# Binding a strand edge and a helix on TusC

How does a small protein hold on to a surface that asks for several kinds of chemistry at once? Our site offers the edge of a β-strand, whose backbone needs hydrogen-bond partners. Next to it lie hydrophobic side chains and a helix carrying both positive and negative charges. A binder has to cover the greasy parts while compensating the polar groups for the water it displaces.

The target is TusC, a sulfurtransferase complex subunit from Cellvibrionaceae, and our starting point is a minibinder of 71 residues.

Target sequence: MRRQLLFINRHSPYGESVARDALDAVMTAAAYDQHISLLFLDDGVFQLLVGQAPGSIAQKSLGASLPALPLYEVEDIYVHLGSLQARGLSPEDLILESVTLLDDAAVQALRARQDHILSF

Starting binder: GPIPPPTRTVTVSLKPGARITITFILTDDDDDDDDDDRREIEVEIKAPDDEDAETEIRYPSNARIVLRLDN

Predicted complex (target, then binder):
């Protein structure tokens, strides 16, 4: 049976970043035909910025892999609006055009729909 | 004394009765690879039958994650 999985990215791509770990987990779950939702919040929103100068090979890999997610049927991509606003960012700053913005209540509703939640 | 590797965390939330397995595959960047064995740490998380579970798992920063799902 197809499970509802939520992956939450909370850390920036810089320094000791877990962003790649979350992507690896998403990719293995997608290989098993699960319903994948991906939520960026807190400093995780920085993973989605256009024109960021990566400090490592892992950051370059993220920039190539995130836009490719729809090819792996990972199309439910969410961004917490409050996290953008707190950082002075707008949706136009993001490398992905088809993300869904969520307020706090929508984030709670998203979490409530999931069978498993993995927060990185 | 020895310097422990940096650690990372993942928080896993499960519905009642659910089970998930996470495999961490360790790589050793400090050593010539004379050994064919890779090191794996497998963590199974199982929620009680009557309540949600939330667990924080710590793992070393040199690990890669492979997620395995049970029925």
């Amino acid at each position: 049976m197809r499970r509802q999985l939520l992956f939450i990215n909370r850390h920036s791509p810089y320094g000791e970043s877990v962003a790649r770990d979350a992507l690896d987990a998403v990719m293995t779950a997608a290989a098993y035909d699960q319903h994948i939702s991906l939520l960026f919040l807190d400093d995780g929103v920085f993973q989605l910025l256009v024109g960021q100068a990566p400090g490592s090979i892992a950051q370059k890999s993220l920039g190539a892999s995130l836009p490719a997610l729809p090819l792996y049927e990972v199309e439910d991509i969410y961004v917490h609006l409050g996290s953008l606003q707190a950082r002075g960012l707008s949706p136009e700053d993001l490398i992905l055009e088809s993300v869904t913005l969520l307020d706090d209540a929508a984030v709670q509703a998203l979490r409530a729909r999931q069978d498993h939640i993995l927060s990185f | 004394g020895p310097i422990p590797p940096p650690t990372r965390t993942v928080t896993v939330s499960l519905k009642p009765g659910a089970r998930i397995t996470i495999t961490f595959i360790l790589t050793d960047d400090d050593d010539d690879d004379d050994d064919d064995d890779r090191r794996e740490i497998e963590v199974e998380i199982k929620a009680p039958d009557d309540e949600d579970a939330e667990t924080e798992i710590r793992y070393p920063s040199n690990a890669r994650i492979v997620l395995r799902l049970d029925n």

All the structures here are models, and every effect on binding is predicted by evaluating them, with nothing measured.

At the start, binder strand 1 pairs with the target's C-terminal strand, making backbone hydrogen bonds to I117 and S119. Binder strands 4 and 5 meet the target helix that carries D21, D24 and T28. Each trial mutates the best design so far, which we call the reference, and is compared with it.

## The helix face and its borders

Trial 1, R8G+R19T, ranks about the same as the reference. On binder strand 1, R8 hydrogen-bonds to the backbone of target S17, lies against V18 and forms a salt bridge with D21. Glycine gives all of that up. On strand 2, threonine loses the faint contact that R19 has with target H116, and elsewhere binder R64 loses its salt bridge to D24. New packing by binder I65 on A25 and L69 on R3 may compensate. We keep neither mutation.

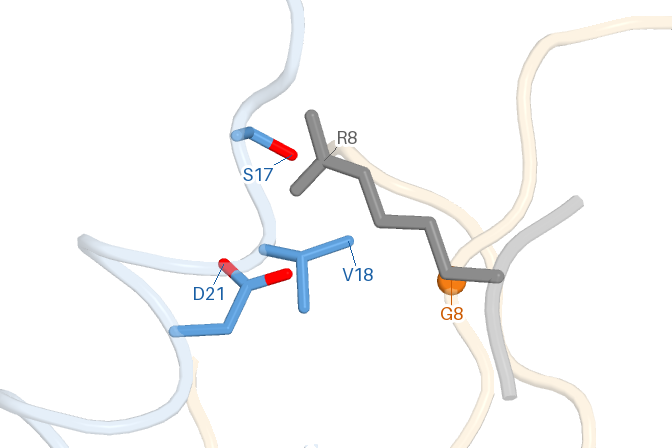
R8G beside target S17, V18 and D21, with the old side chain in gray, the new one in orange and target residues in blue. Only one of the repeated predictions is pictured each time, with dashes for its possible hydrogen bonds; the discussion ignores those that don't recur across predictions.

In trial 2, E54Q+L69F leaves the ranking essentially where it is. On strand 5, binder L69 rests against target Q34, while the larger phenylalanine also reaches R3, L5, A29 and Y32. On strand 4, E54Q removes a marginal contact with target R111. The ring touches more of the target, yet the pair shows no net benefit, and the reference stands.

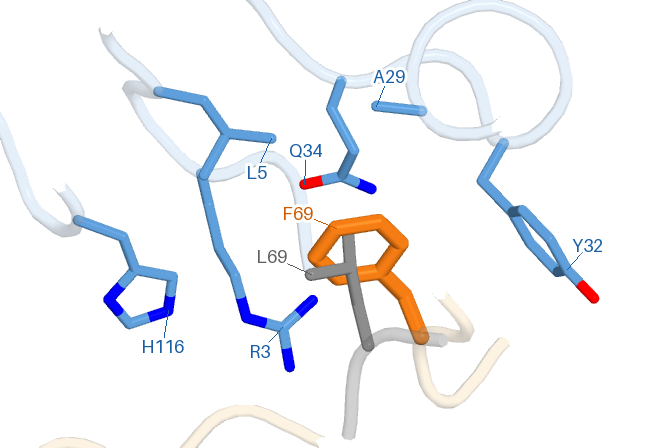
L69F among target R3, L5, A29, Y32, Q34 and H116.

Trial 3 makes R8L alone, and it ranks far worse. Leucine cannot reproduce arginine's polar contacts with target S17 and D21, and the model no longer places the binder reliably. Remember, though, that glycine is tolerated here alongside R19T. Losing arginine is therefore probably only part of the story, and a bulky nonpolar group may be a liability beside these polar residues.

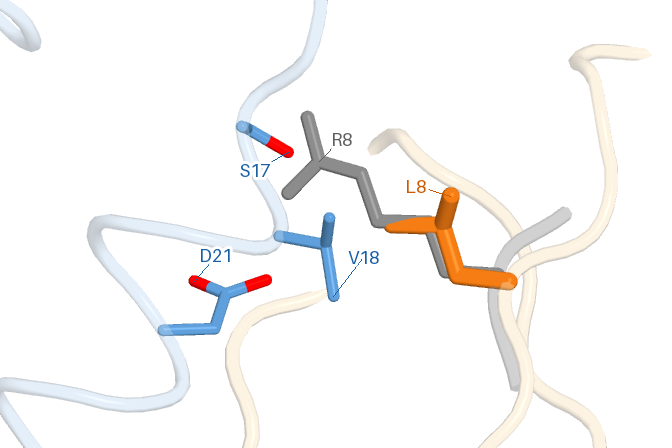
R8L with target S17, V18 and D21.

The calculation strongly disfavors Y59F, our trial 4. Binder Y59, on strand 4, lies against target D21 and hydrogen-bonds to it. Phenylalanine lacks only the hydroxyl, yet no dependable complex emerges. We can infer that a ring covering this carboxylate needs to offer it a hydrogen bond in exchange for the displaced water.

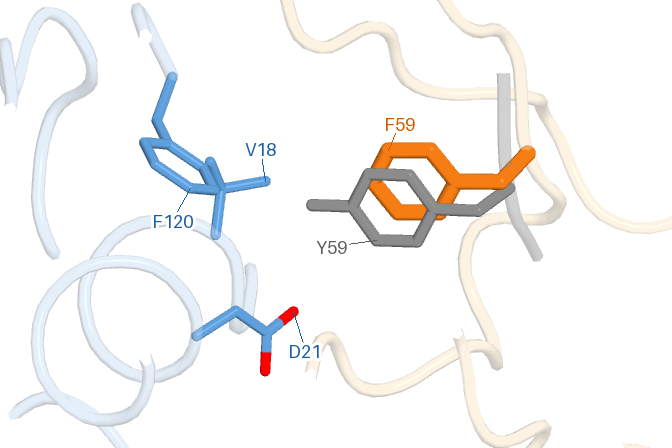
Y59F near target V18, D21 and F120.

## The paired strand and the opposite flank

Trial 5, V10A+T11E, underperforms in silico. Binder V10 spans target L118 and F120, whereas the shorter alanine reaches only F120. Next along strand 1, glutamate keeps the backbone hydrogen bond that T11 makes with target S119. Reduced hydrophobic coverage is a plausible cause, but both new residues also favor strands less than the β-branched ones they replace, and we cannot divide the blame.

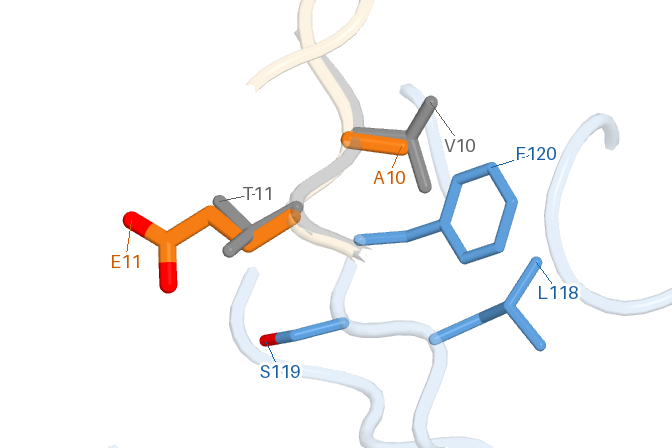
V10A+T11E opposite target L118, S119 and F120.

With R64K in trial 6, predicted binding is about unchanged. The arginine on binder strand 5 forms a salt bridge with target D24, which lysine only grazes, while binder V66 settles against T28. That salt bridge seems to contribute little, and the reference keeps R64.

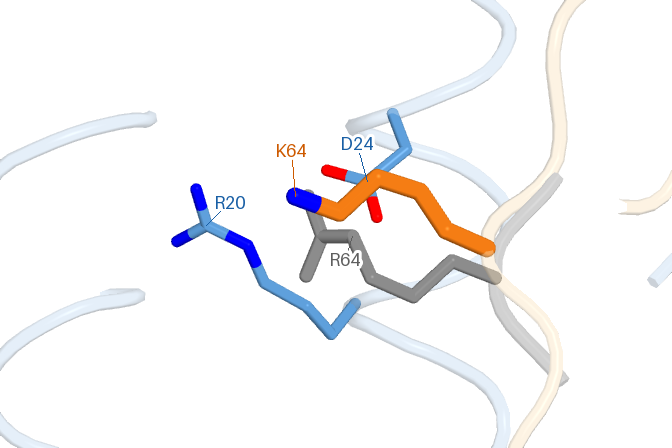
R64K beside target R20 and D24.

Trial 7 introduces V66P, which is expected to hurt. Binder V66 makes only a glancing contact with target T28, and the proline variant has no trustworthy bound arrangement. Proline removes a backbone NH and restricts the chain's angles, so it may distort strand 5 between two packing residues, binder I65 and L67.

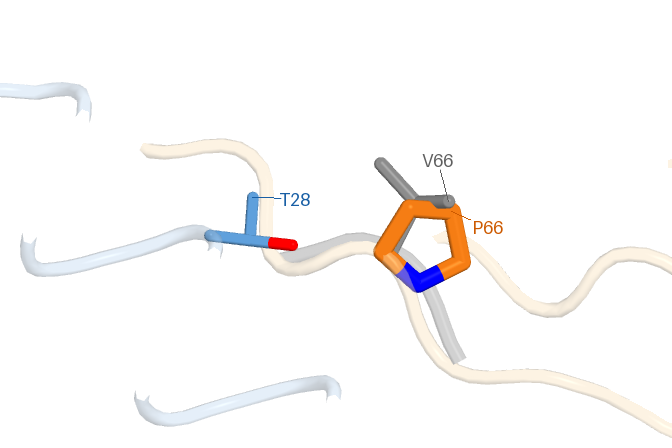
V66P next to target T28.

I22V, in trial 8, is predicted to diminish binding sharply. Binder I22 sits on strand 2 and hardly reaches target L118, but shortening it by one carbon leaves the binder's placement uncertain. The contacts do not explain so large an effect. Perhaps isoleucine supports the binder's own fold behind the interface.

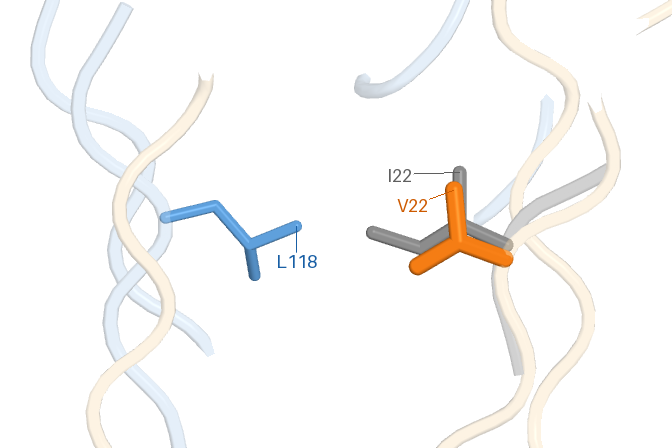
I22V near target L118.

For trial 9, D70T, the calculation shows no real preference. In the binder's tail, D70 makes a hydrogen bond involving backbone with target R3, and threonine retains only a light touch there. This contact appears dispensable, and our reference is still the starting design.

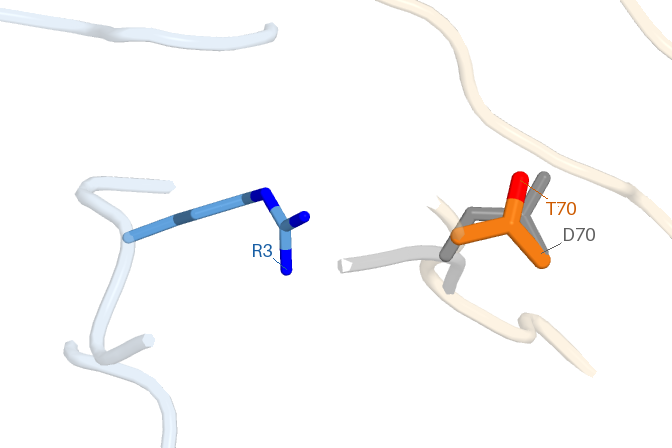
D70T beside target R3.

## Strand 1 and the surface around target H116

Trial 10 combines R8N+L14T and outperforms the reference in silico. Binder N8 gives up the salt bridge to target D21, but still hydrogen-bonds to S17 and lies against V18. At the other end of strand 1, T14 keeps leucine's packing against target H116 and adds a hydrogen bond to it.

The rest of the interface adjusts. Binder K15 gains a salt bridge with D115, and I20 comes against R3 and H116. Meanwhile, binder V10 leaves L118, I65 leaves F120, and L67 loses its hydrogen bond to T28. Compact polar side chains plausibly suit both ends of the strand, although neither mutation can claim the gain alone. We carry both forward.

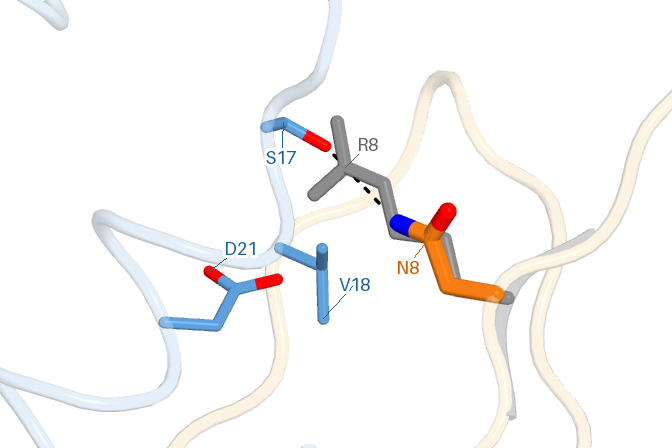
R8N with target S17, V18 and D21.

Against this new reference, K15H ranks worse in trial 11. In the loop after binder strand 1, histidine preserves both the backbone hydrogen bond and the packing with target D115, but loses the salt bridge. Histidine is mostly uncharged at neutral pH, so the missing charge is a likely cause. A salt bridge that the reference makes between binder R64 and target D21 also disappears.

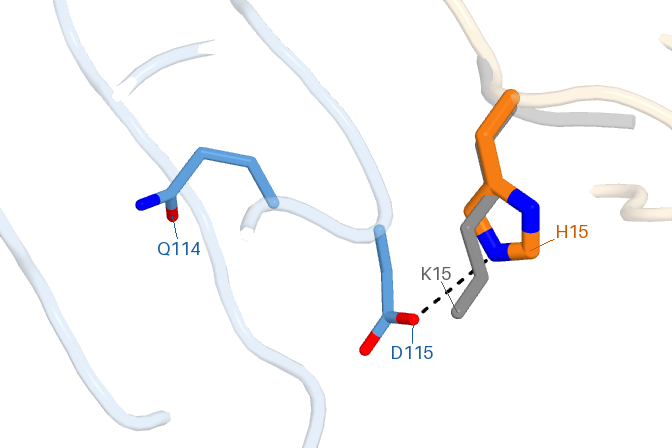
K15H beside target Q114 and D115.

Trial 12, I20Y, underperforms by a wide margin in silico. From binder strand 2, I20 fits against target R3 and H116, and with tyrosine the model cannot settle on a convincing complex. The long, rigid ring may be too large for this space, or it may upset the binder's own packing.

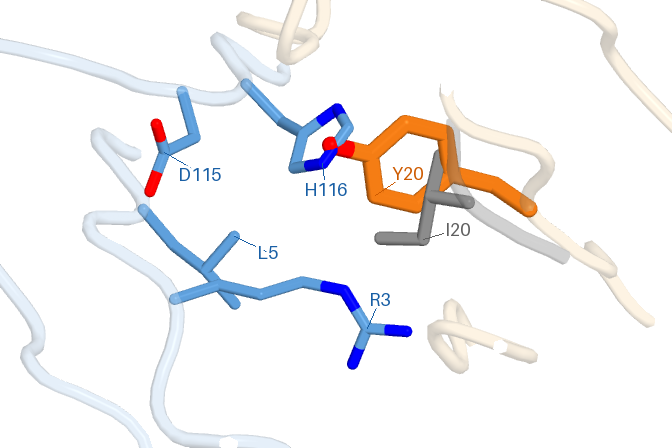
The I20Y variant laid onto the earlier design's pose, with target R3, L5, D115 and H116.

In trial 13, S13W is predicted to boost binding. Binder S13 pairs with target I117 through the backbone. Tryptophan keeps that hydrogen bond and adds packing against H116 and I117, so its broad ring probably reinforces the strand pairing by covering more surface. Elsewhere, binder D70 gains a salt bridge with R3, and R64 loses the one with D21. W13 joins N8 and T14 in the reference.

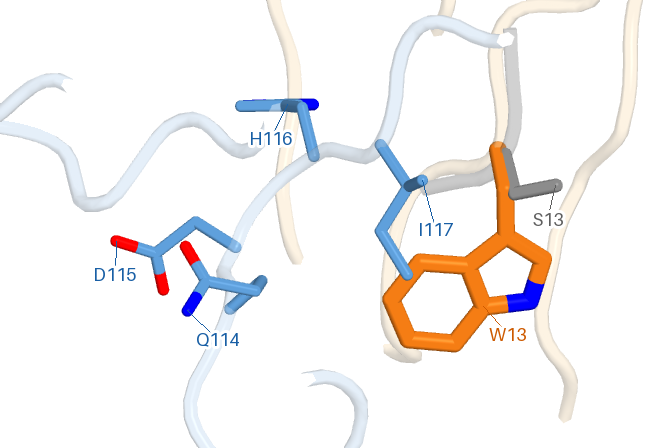
S13W alongside target Q114, D115, H116 and I117.

## The helix from target R20 to T28

Trial 14, I65H, is disfavored by the calculation. Both side chains lie against target D21, but histidine gains no hydrogen bond there. Along binder strand 5, L67 loses its packing with target F7 and R64 its salt bridge with D24. Replacing a β-branched hydrophobic residue with a polar ring may shift how this strand sits.

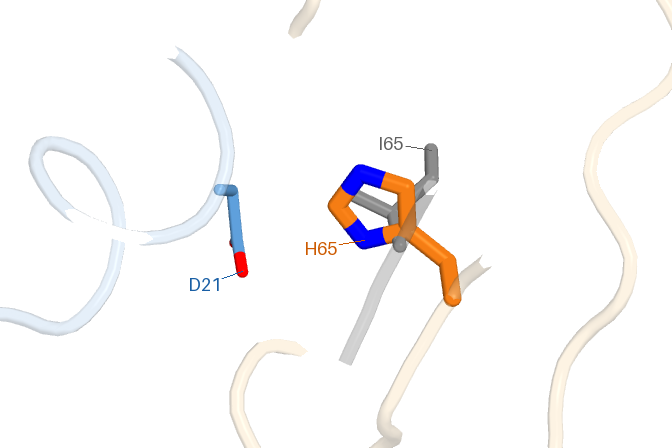
I65H against target D21.

R64N comes out roughly level with the reference in trial 15. Binder R64 has mixed surroundings: it forms a salt bridge with target D24 while pressing against the like-charged R20. Asparagine gives up both and merely brushes D21. The lost attraction and the relieved repulsion may cancel.

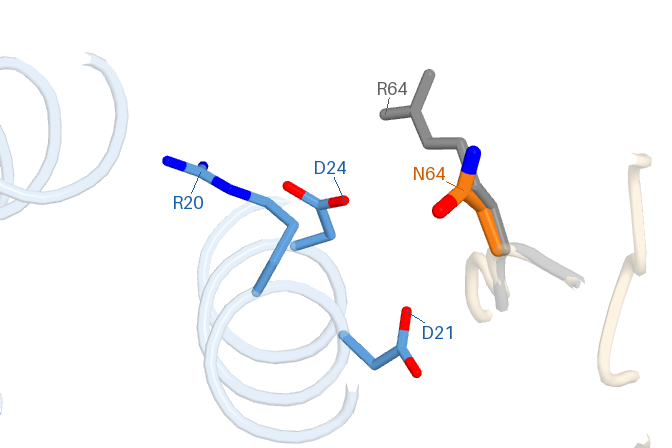
R64N with target R20, D21 and D24.

Trial 16 revisits R64K on the current reference, and again the ranking hardly moves. Lysine keeps the charge but trades arginine's closer contacts for faint ones with target R20, D21 and D24. Together with the asparagine result, this suggests a position that accepts various polar side chains. R64 stays.

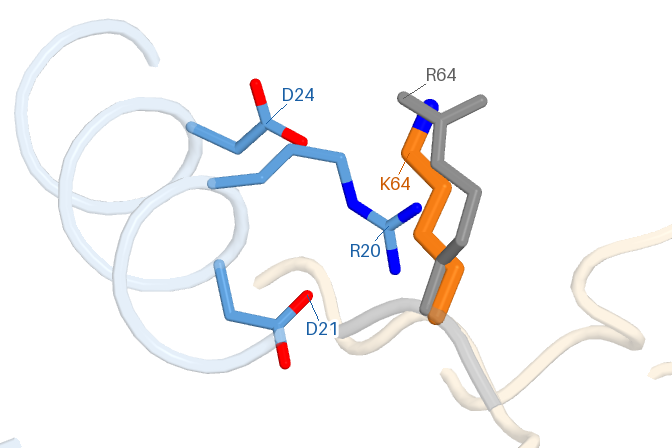
R64K with target R20, D21 and D24.

In trial 17, Y59W is expected to make little difference. Tryptophan keeps the packing and hydrogen bond with target D21 and extends to V18 and F120. Binder V10 regains L118, while D70 loses its salt bridge to R3. We keep tyrosine, but notice the pattern: tyrosine and tryptophan can both donate a hydrogen bond, and the strongly disfavored phenylalanine cannot. The donor seems to matter more than ring size.

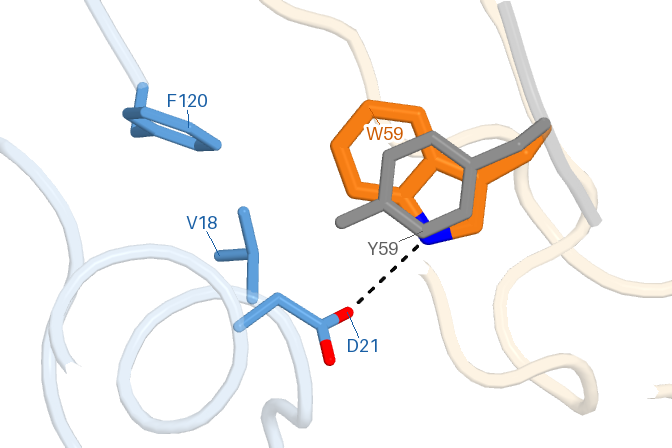
Y59W near target V18, D21 and F120.

Trial 18 makes V66A, and the calculation favors it. Where valine only skims target T28, alanine rests against it. Neighboring binder L67 recovers its backbone hydrogen bond to T28, and N8 gains a hydrogen bond to D21, although the salt bridge from D70 to R3 goes. The smaller side chain probably lets strand 5 sit closer to the helix, without proline's backbone constraints. We carry A66 forward.

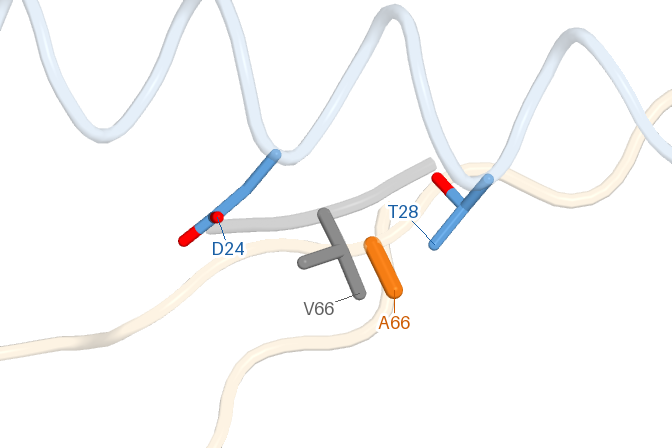
V66A beside target D24 and T28.

## The middle of the strand pair

V12R, in trial 19, ranks far worse. Binder V12 lies against target L118, between the backbone hydrogen bonds made by binder T11 and W13. With arginine, no reliable binding mode is found. A long, charged side chain is presumably hard to accommodate in this hydrophobic contact, and the reference keeps valine.

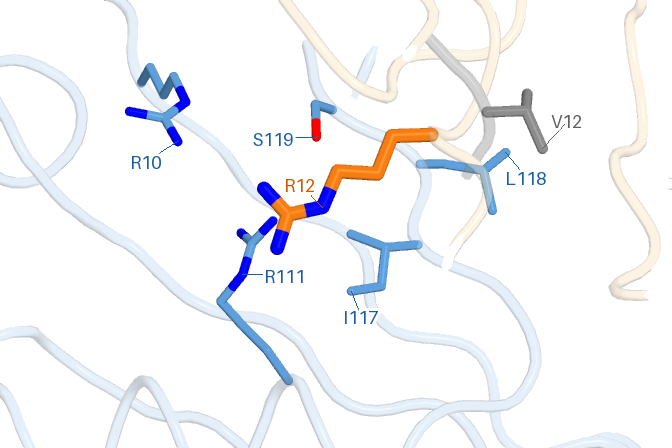
The V12R variant laid onto the earlier design's pose, with target R10, R111, I117, L118 and S119.

## The whole interface

The best design overall carries R8N+S13W+L14T+V66A. It ranks far better than the start, and its interface is predicted with confidence.

Final binder: GPIPPPTNTVTVWTKPGARITITFILTDDDDDDDDDDRREIEVEIKAPDDEDAETEIRYPSNARIALRLDN

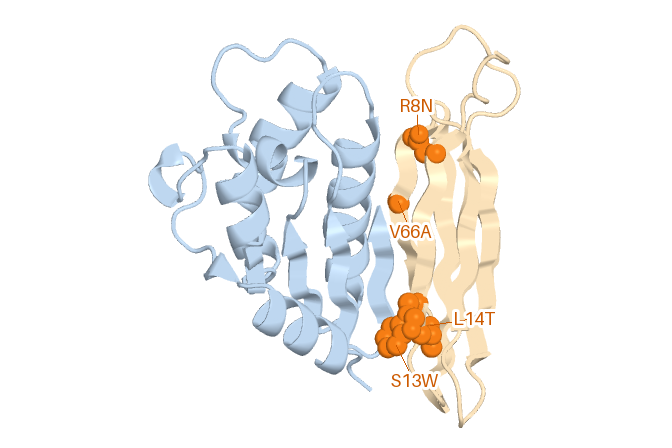
The final complex, with the target in pale blue, the binder in pale orange and the side chains that differ from the start as orange spheres.

So what does this target want from a binder? Along the strand edge, the predictions favor backbone hydrogen bonds from binder positions 11, 13 and 15 to target S119, I117 and D115. Around them, they favor compact hydrophobic side chains at 10 and 12 against F120 and L118, a broad aromatic ring at 13 over H116 and I117, and a positive charge at 15 for D115. Small hydrogen-bonding residues at 8 and 14 are favored as a pair. On strand 2, isoleucine is preferred to the alternatives tried at 20 and 22.

On the helix face, the predictions favor an aromatic hydrogen-bond donor at binder position 59 for target D21, an aliphatic residue at 65, and a small one at 66 against T28, with L67 reaching target F7 and A25. Binder positions 64, 69 and 70 appear more forgiving, and extra contacts alone do not guarantee a better ranking.

The predictions advise against leucine at 8, a ring without a donor at 59, arginine at 12, histidine at 15 or 65, a bulky ring at 20, a shorter side chain at 22, and proline at 66.